Interviewer: The target is cytochrome c-552 from Pseudomonadota: MNNRKHFRHVVASALVLLTTTPNIWAAEVSGADLFTNTCAACHGDAGVGIPGLAPPLQNAELWQRLGSKGNEYIAGVMTAGLSGTITVDGIKYQAMVMPPQSMVESEELVKIAEYVLTTLNGSDALPDVVLIDKLKATPLSHKELRAIREQK

The starting design is a 91-residue minibinder: SPLELEILKFRSYVAMFISLQKFEKTKDKERYKEFLKELYESTDYNRKKFREKVKKIPPKSEEERELMEKMVNGLDEIYEILKKKVEEVER

Structure prediction before any mutation:
Amino acid sequence: MNNRKHFRHVVASALVLLTTTPNIWAAEVSGADLFTNTCAACHGDAGVGIPGLAPPLQNAELWQRLGSKGNEYIAGVMTAGLSGTITVDGIKYQAMVMPPQSMVESEELVKIAEYVLTTLNGSDALPDVVLIDKLKATPLSHKELRAIREQK
Amino acid sequence: SPLELEILKFRSYVAMFISLQKFEKTKDKERYKEFLKELYESTDYNRKKFREKVKKIPPKSEEERELMEKMVNGLDEIYEILKKKVEEVER
């Protein structure tokens, strides 16, 4: 049985996609490129989501409702991850897991958040490096994050 | 299409497993253990649904049938690896 061979082929294909970079200056890597390399495998290109697996991040209602709390929410989820059950547009996402992204540089997480909040959703909110560093050091619980998400 | 959605789900679990392996190399053992246990439980739940959905999709070619079989077996392999890792951290 060649189970490891089949698994390696699928993993290798994903790794090749993640390691290919355009010939651009590293200091000018866009939030869209960072999102594609870090988030899109689960959230889909441009954050459209994958039904039953990962909710859309194009969700203007959510970000408008959270307002400035959106900064804490997105920074908290990126640094601590998220698990359990959430509901998006009446659809339950059960047994969901979003990995913590705390190994990603805080400056890069700011660029990802800007892409999601501003480019994808038109929000005025934007977390800064200070907030992200704080939440890397003292992560919010997944329960706290779900409570923030469900605020009126 | 139904098959395309199942392919995306499989790729997502591969990506999460790769993320776990990167996290395993960090010094944050507590976050690693939490992520590992959550991914293990999620994979166990969703591999069963994945198998059920894939079984209902008639393959259009021998190549498609082989891909579908490899994905089902691959997700079960990921599950077994996660199960062993959970046993190691709980020892």

How does it sit?

Designer: Its first two helices lie across target loops. Helix 1 runs from the target's Ile50 and Leu53 to Pro99, Pro100 and Met103. Helix 2 covers the target's Ala95 and Val97 and reaches Ser83, Lys136 and His142. All structures and binding effects here are computed, not measured.

Interviewer: With p.Phe10Leu, does the binder become less sticky?

Designer: No, it is predicted to be equally sticky. Neither side chain at this helix 1 position keeps steady contact with the target. The binder's Tyr13 loses its contact with target Leu53, at no apparent cost. The starting design stays the current lead.

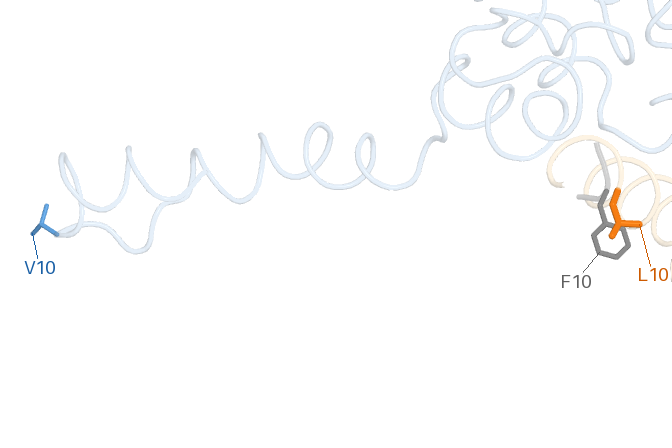
The p.Phe10Leu site with target Val10, showing the old side chain in gray, the new in orange and target residues in blue. Throughout, dashed lines are the polar contacts of just the one model drawn; the text follows the consensus of the predictions, so the two can differ.

Interviewer: What is the expected effect of p.Asn46Arg?

Designer: Essentially none. On helix 2, asparagine only grazes the target's Gln94 and Ala95, while the longer arginine hydrogen-bonds to their backbone and that of Gly52. However, the binder's Met16 loses target Pro99, and its Arg31 loses the bond to target Lys136. Gains and losses may cancel, and asparagine stays.

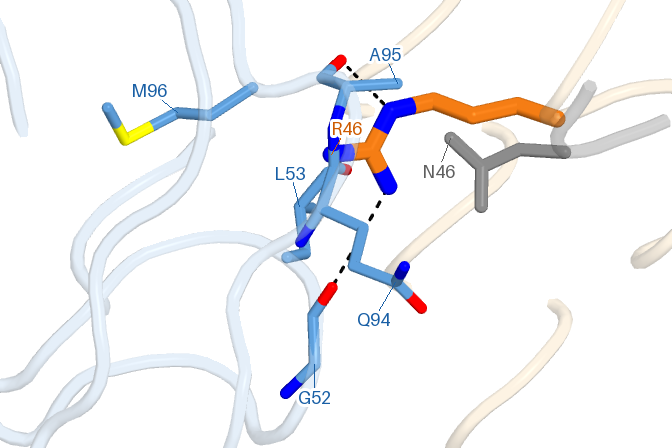
The p.Asn46Arg substitution with target Gly52, Gln94 and Ala95.

Interviewer: Is p.Glu38Leu stronger or weaker than the current lead?

Designer: Neither, it is predicted to be about on par. This helix 2 glutamate hydrogen-bonds to the target's Ser83 and His142. Leucine cannot, but it rests against Ser83 and Val97, perhaps replacing those bonds with nonpolar contact. It is not kept.

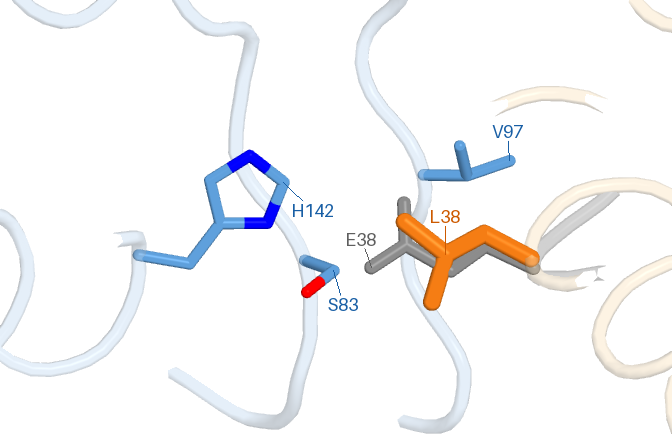
The p.Glu38Leu substitution with target Ser83, Val97 and His142.

Interviewer: What is the predicted consequence of p.Ser12Ala?

Designer: Improvement. Serine on helix 1 bonds to the backbone of target Ala41 and touches Cys42 and Leu53. Alanine retains only Leu53, so the contacts alone don't explain the gain. It favors helices and has no hydroxyl to strip of water, which may help. This mutant becomes the current lead.

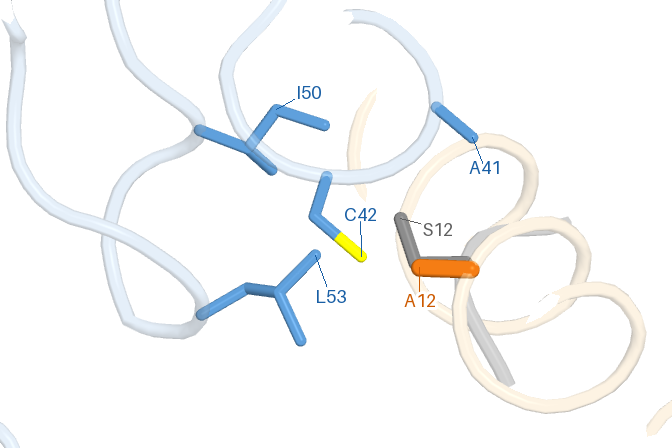
The p.Ser12Ala substitution with target Ala41, Cys42 and Leu53.

Interviewer: Does p.Phe35Lys make the binder less sticky?

Designer: Yes, far less by prediction, and the mutant has no reliable placement on the target. The phenylalanine on helix 2 lies against the target's Val97, Pro99 and Pro100. A flexible, charged lysine is probably a poor match for that nonpolar patch, so phenylalanine stays.

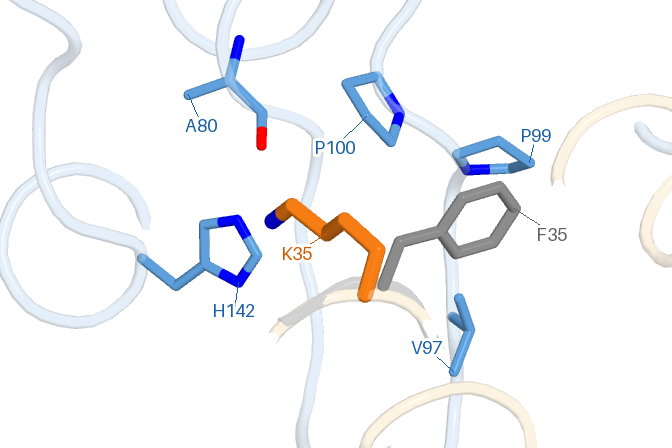
The p.Phe35Lys mutant laid onto the earlier design's pose, with target Val97, Pro99 and Pro100.

Interviewer: What is expected from p.Leu5Glu, p.Lys9Tyr, p.Phe35Asp and p.Glu38Lys together?

Designer: Greatly diminished binding, with no dependable pose. In the current lead, Leu5 meets target Pro51, Lys9 skims Pro51 and Leu53, and Glu38 bonds to Ser83 and His142. Replacing the binder's Phe35 with a charge again is a plausible cause, but these substitutions cannot be separated. All are dropped.

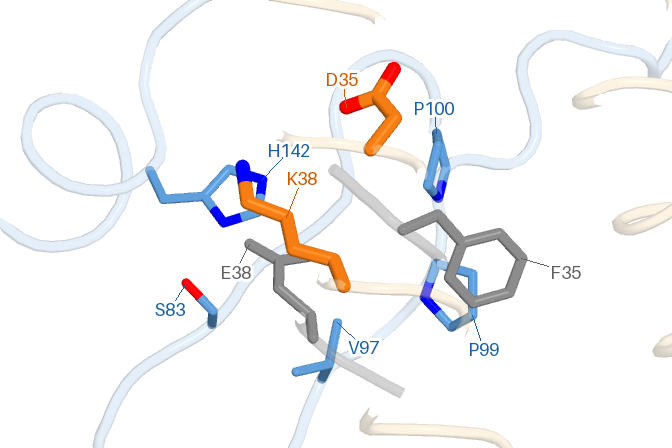
The p.Glu38Lys and p.Phe35Asp substitutions with target Ser83, Val97, Pro99, Pro100 and His142.

Interviewer: Is p.Glu38Asp a stronger or weaker binder?

Designer: Stronger, in the prediction. The shorter aspartate gives up the hydrogen bonds to target Ser83 and His142 and sits against Ser83 and Val97, while the binder's Glu34 now meets His142. Leucine touched the same pair without benefit, so a compact polar group or the Glu34 contact may be the difference. This is now the current lead.

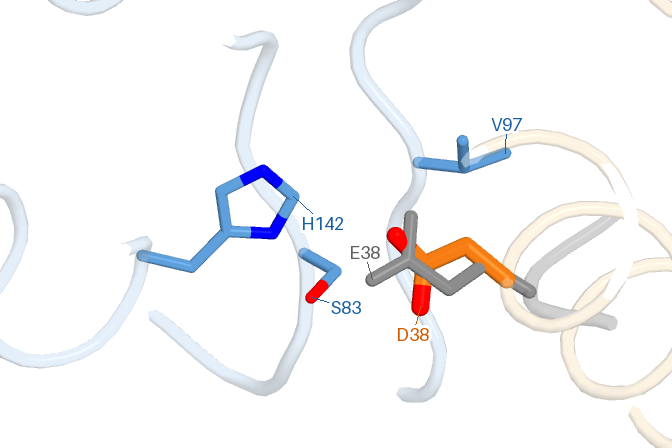
The p.Glu38Asp substitution with target Ser83, Val97 and His142.

Interviewer: A verdict on the predicted result of p.Leu5Tyr, p.Lys22Ile, p.Phe23Tyr and p.Asp38Leu?

Designer: Decline. It is a steep one, leaving no credible bound arrangement. The original side chains touch the target at Pro51 (Leu5), Met103 (Lys22), Pro100 and Met103 (Phe23), and Ser83 and Val97 (Asp38). With changes spread along the interface, none can be singled out, and the mutant is set aside.

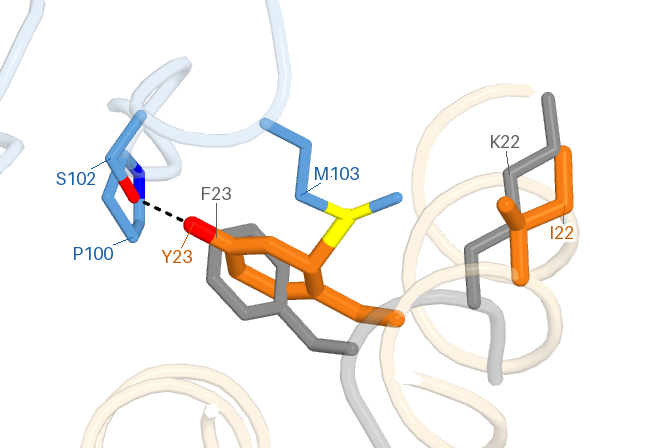
The p.Phe23Tyr and p.Lys22Ile substitutions with target Pro100, Ser102 and Met103.

Interviewer: With p.Leu8Val, p.Tyr13His, p.Met16Arg and p.Leu39Glu, is the binder less sticky?

Designer: Yes, it is modelled as less sticky. Val8 still meets target Ile50, and Arg16 still meets Val97 and Pro99. His13 loses tyrosine's light touch on Leu53 and Ala95, and the binder's Ser42 comes off target Val97. Glu39, like leucine, only skirts Val97. New charges beside a nonpolar patch may contribute, though nothing isolates them. The current lead stands.

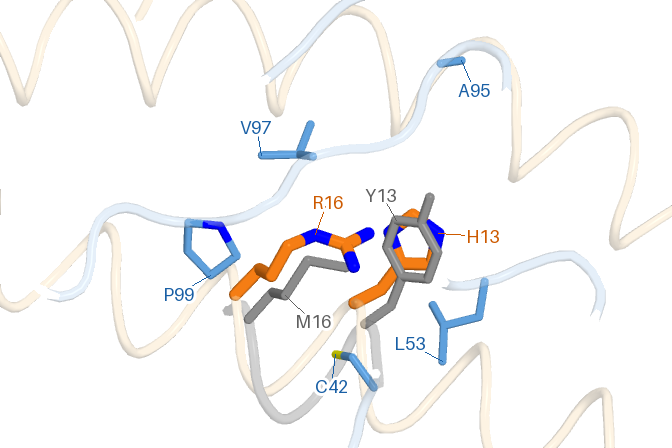
The p.Met16Arg and p.Tyr13His substitutions with target Leu53, Ala95, Val97 and Pro99.

Interviewer: What effect is expected from p.Phe35Tyr?

Designer: No real effect. Tyrosine covers the target's Val97, Pro99 and Pro100 just as phenylalanine does. Set beside the lysine result, this suggests that the ring matters and an added hydroxyl is merely tolerated. Phenylalanine remains.

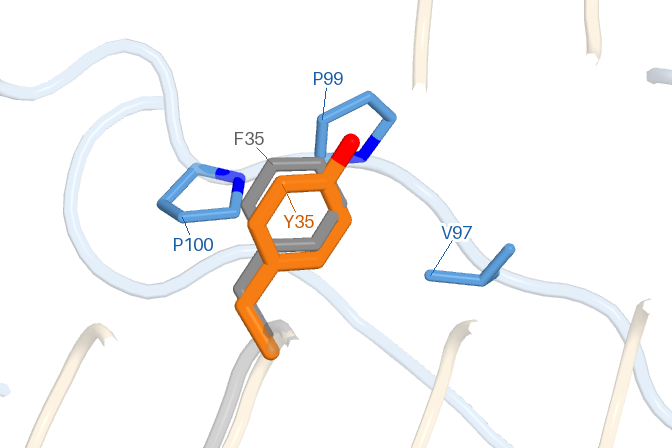
The p.Phe35Tyr substitution with target Val97, Pro99 and Pro100.

Interviewer: Stronger or weaker with p.Leu5Arg, p.Met16Asn, p.Glu34Leu and p.Lys70Phe?

Designer: Much weaker, as computed. Arg5 hardly reaches target Pro51, and Leu34 lets go of His142. Asn16 trades methionine's nonpolar contact with Val97 and Pro99 for a hydrogen bond to the Val97 backbone. Position 70, on helix 3, is off the interface either way. The binder's Leu8 and Arg31 also lose contacts. Any of these losses could contribute, and nothing is kept.

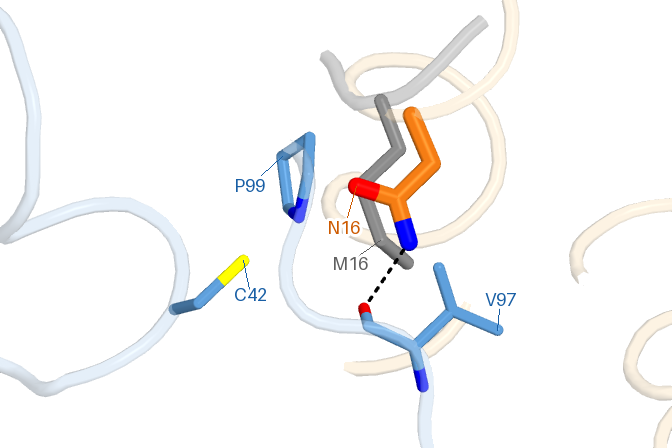
The p.Met16Asn substitution with target Cys42, Val97 and Pro99.

Interviewer: Sum up the prediction for p.Ala12Val, p.Phe23Trp, p.Asp28Arg and p.Tyr45Glu.

Designer: Decline. The drop is large and the pose uncertain. Bulk is added where Ala12 meets target Leu53 and where Phe23 meets Pro100 and Met103. The charge flips on a binder loop near target Ser102, and the tyrosine that bonds to target Gln94 and covers Ala95 disappears. Crowding or lost contact could be responsible. The current lead is unchanged.

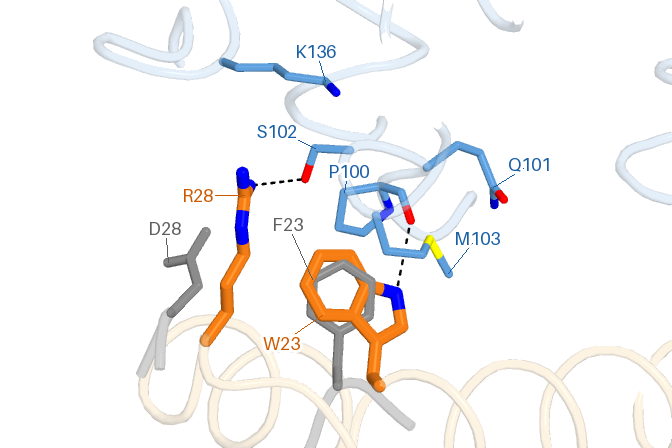
The p.Phe23Trp and p.Asp28Arg substitutions with target Pro100, Ser102, Met103 and Lys136.

Interviewer: Does p.Glu34Asn leave the binder less sticky?

Designer: No, about equally sticky in the model. Glutamate on helix 2 touches target His142, and the shorter, neutral asparagine has no lasting contact. That contact therefore seems dispensable, which makes it an unlikely explanation for the gain with Asp38. Glutamate stays.

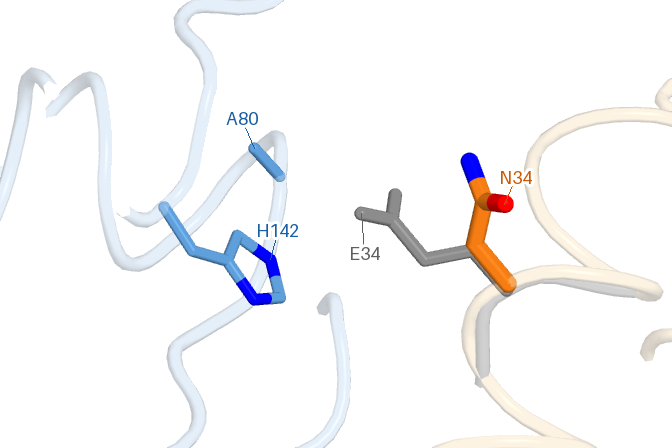
The p.Glu34Asn substitution with target Ala80 and His142.

Interviewer: What is p.Tyr13Gly expected to do?

Designer: Diminish binding. Tyrosine only brushes the target's Leu53 and Ala95, but with glycine that contact goes, and the binder's Met16 also leaves target Val97 and Pro99. The ring may support its neighbor, and glycine may loosen helix 1. Tyrosine is retained.

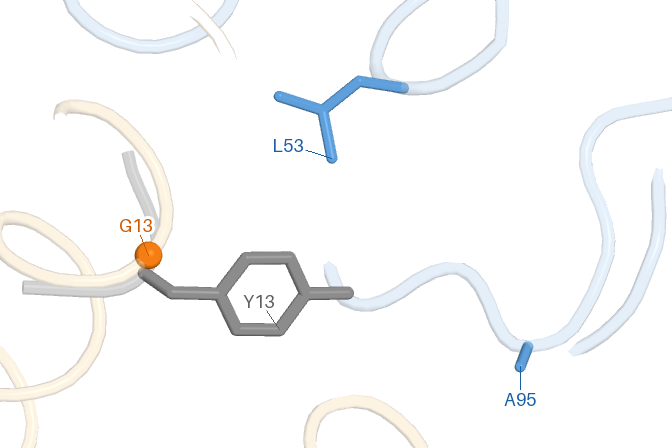
The p.Tyr13Gly substitution with target Leu53 and Ala95.

Interviewer: Is p.Ala12Lys stronger or weaker than the current lead?

Designer: It is predicted to be weaker. Lysine adds contact with target Cys42 and a hydrogen bond to the Leu53 backbone, and the binder's Lys9 gains Leu53 too. Yet on helix 2, Asp38 and Ser42 both lose target Val97. A long side chain here may shift the binder out of its seat, so alanine stays.

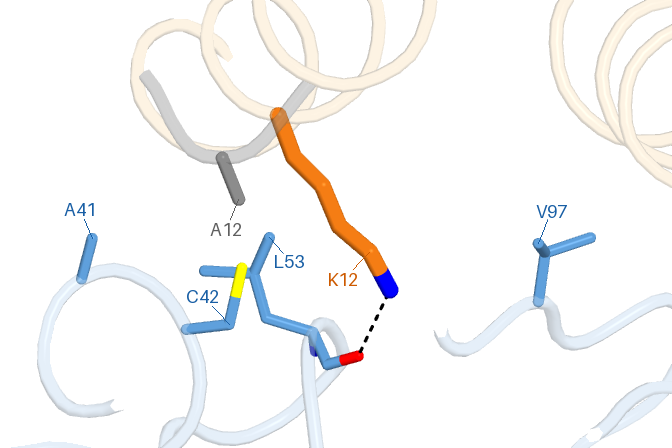
The p.Ala12Lys substitution with target Cys42, Leu53 and Val97.

Interviewer: Your prediction for p.Leu8Arg, p.Ser19Ile, p.Phe23Tyr and p.Thr43Leu?

Designer: Improvement. Arg8 keeps target Ile50 and adds a hydrogen bond to the Gly49 backbone. Ile19 rests on Pro99, which serine scarcely reached. Tyr23 keeps Pro100 and Met103, while bonding to the Pro100 backbone and to Ser102's backbone and side chain. Position 43 stays out of contact.

Elsewhere, the binder's Lys9 gains target Ile50 and Leu53, its Met16 gains Cys42, and its Ala12 loses Leu53. Adding bonds while preserving nonpolar contact plausibly helps, but the credit belongs to the set, especially as Tyr23 also appeared in a much weaker mutant. All four enter the current lead.

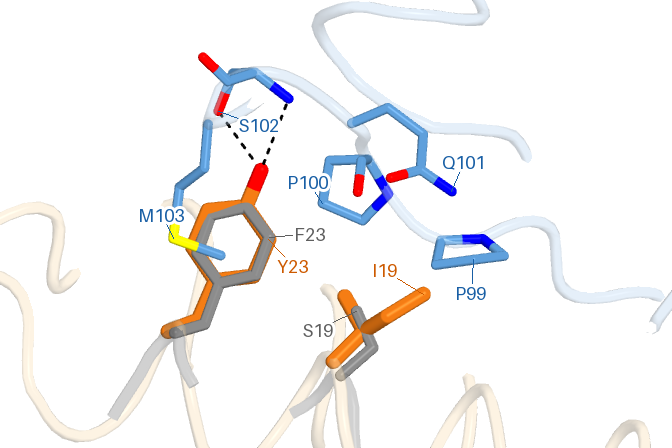
The p.Phe23Tyr and p.Ser19Ile substitutions with target Pro99, Pro100, Ser102 and Met103.

Interviewer: Is the binder less sticky with p.Tyr13Glu?

Designer: Yes, according to the prediction. Tyrosine now lies against target Leu53, which glutamate hardly reaches. The binder's Arg8 also loses its bond to target Gly49, and its Arg31 loses side-by-side contact with Lys136. Glutamate suits helices better than glycine does, so the missing ring looks like the common problem. Tyrosine stays.

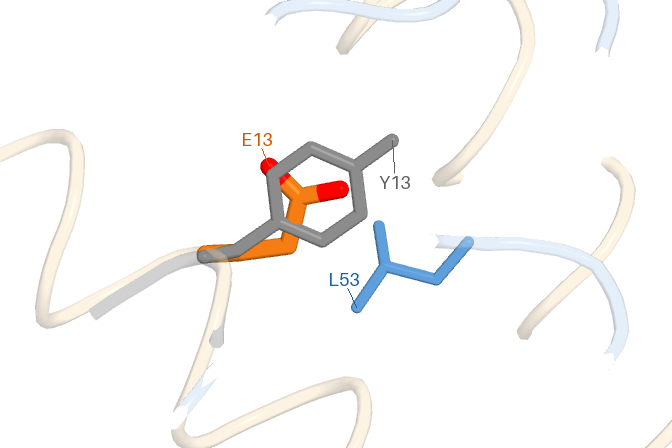
The p.Tyr13Glu substitution with target Leu53.

Interviewer: What is the expected effect of p.Arg8Leu, p.Lys22Gln, p.Asp38Gln and p.Glu87Lys?

Designer: Diminished binding. Leu8 holds target Ile50 but cannot make arginine's bond to Gly49. Gln22 keeps Met103, Gln38 keeps Ser83 but loses Val97, and position 87 on helix 3 remains off the interface. The binder's Lys9 and Glu34 lose their contacts, while its Ala12 regains target Leu53. The cost can't be pinned on one substitution, and none is kept.

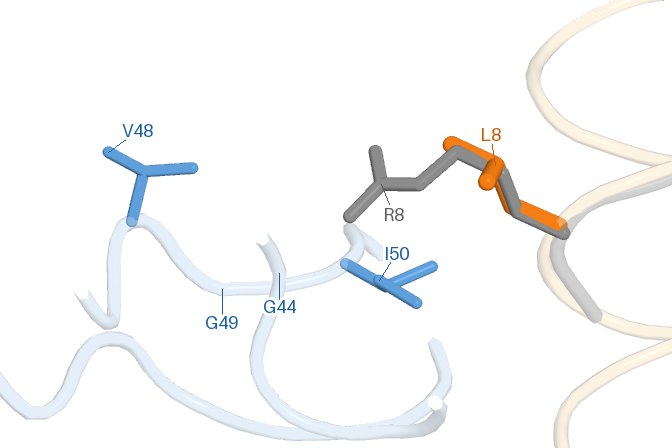
The p.Arg8Leu substitution with target Gly44, Val48, Gly49 and Ile50.

Interviewer: Which design comes out best overall?

Designer: The one carrying p.Leu8Arg, p.Ser12Ala, p.Ser19Ile, p.Phe23Tyr, p.Glu38Asp and p.Thr43Leu. It is predicted to bind far better than the start, with a confidently modelled interface.

Its sequence is: SPLELEIRKFRAYVAMFIILQKYEKTKDKERYKEFLKDLYESLDYNRKKFREKVKKIPPKSEEERELMEKMVNGLDEIYEILKKKVEEVER

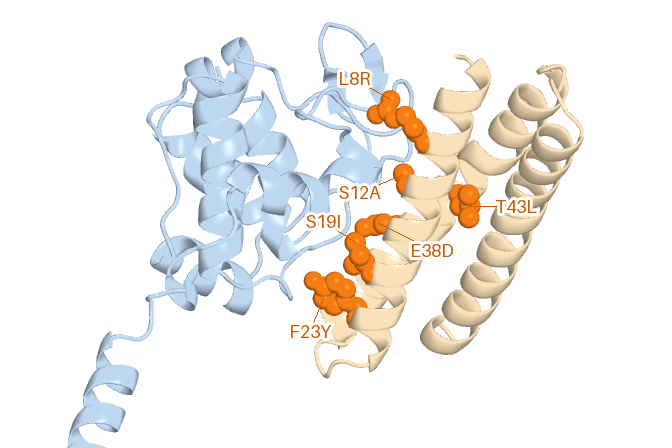
The final complex, with the target pale blue, the binder pale orange and side chains that differ from the start as orange spheres.

Interviewer: So what does this target want from a binder?

Designer: The predictions favor nonpolar cover over the target's Val97, Pro99 and Pro100, with an aromatic ring at binder position 35 flanked by Met16 and Ile19. Near target Leu53, they favor a small alanine at binder position 12 and tyrosine at 13. At 38, beside target Ser83 and Val97, short aspartate does best.

Hydrogen bonds surround this center: binder Arg8 to target Gly49, Tyr23 to Pro100 and Ser102, Arg31 to Thr79, Ser102, Leu135 and Lys136, Ser42 to Ala95, and Tyr45 to Gln94. Support for Arg8, Ile19 and Tyr23 comes only from combined substitutions, and the roles of Met16, Arg31, Ser42 and Tyr45 rest mainly on modelled contacts.

The predictions argue against charge at binder position 35, a long side chain at 12 and removing the ring at 13. They also give no reward for a new hydrogen bond that comes with lost contact over the target's Val97 and Pro99.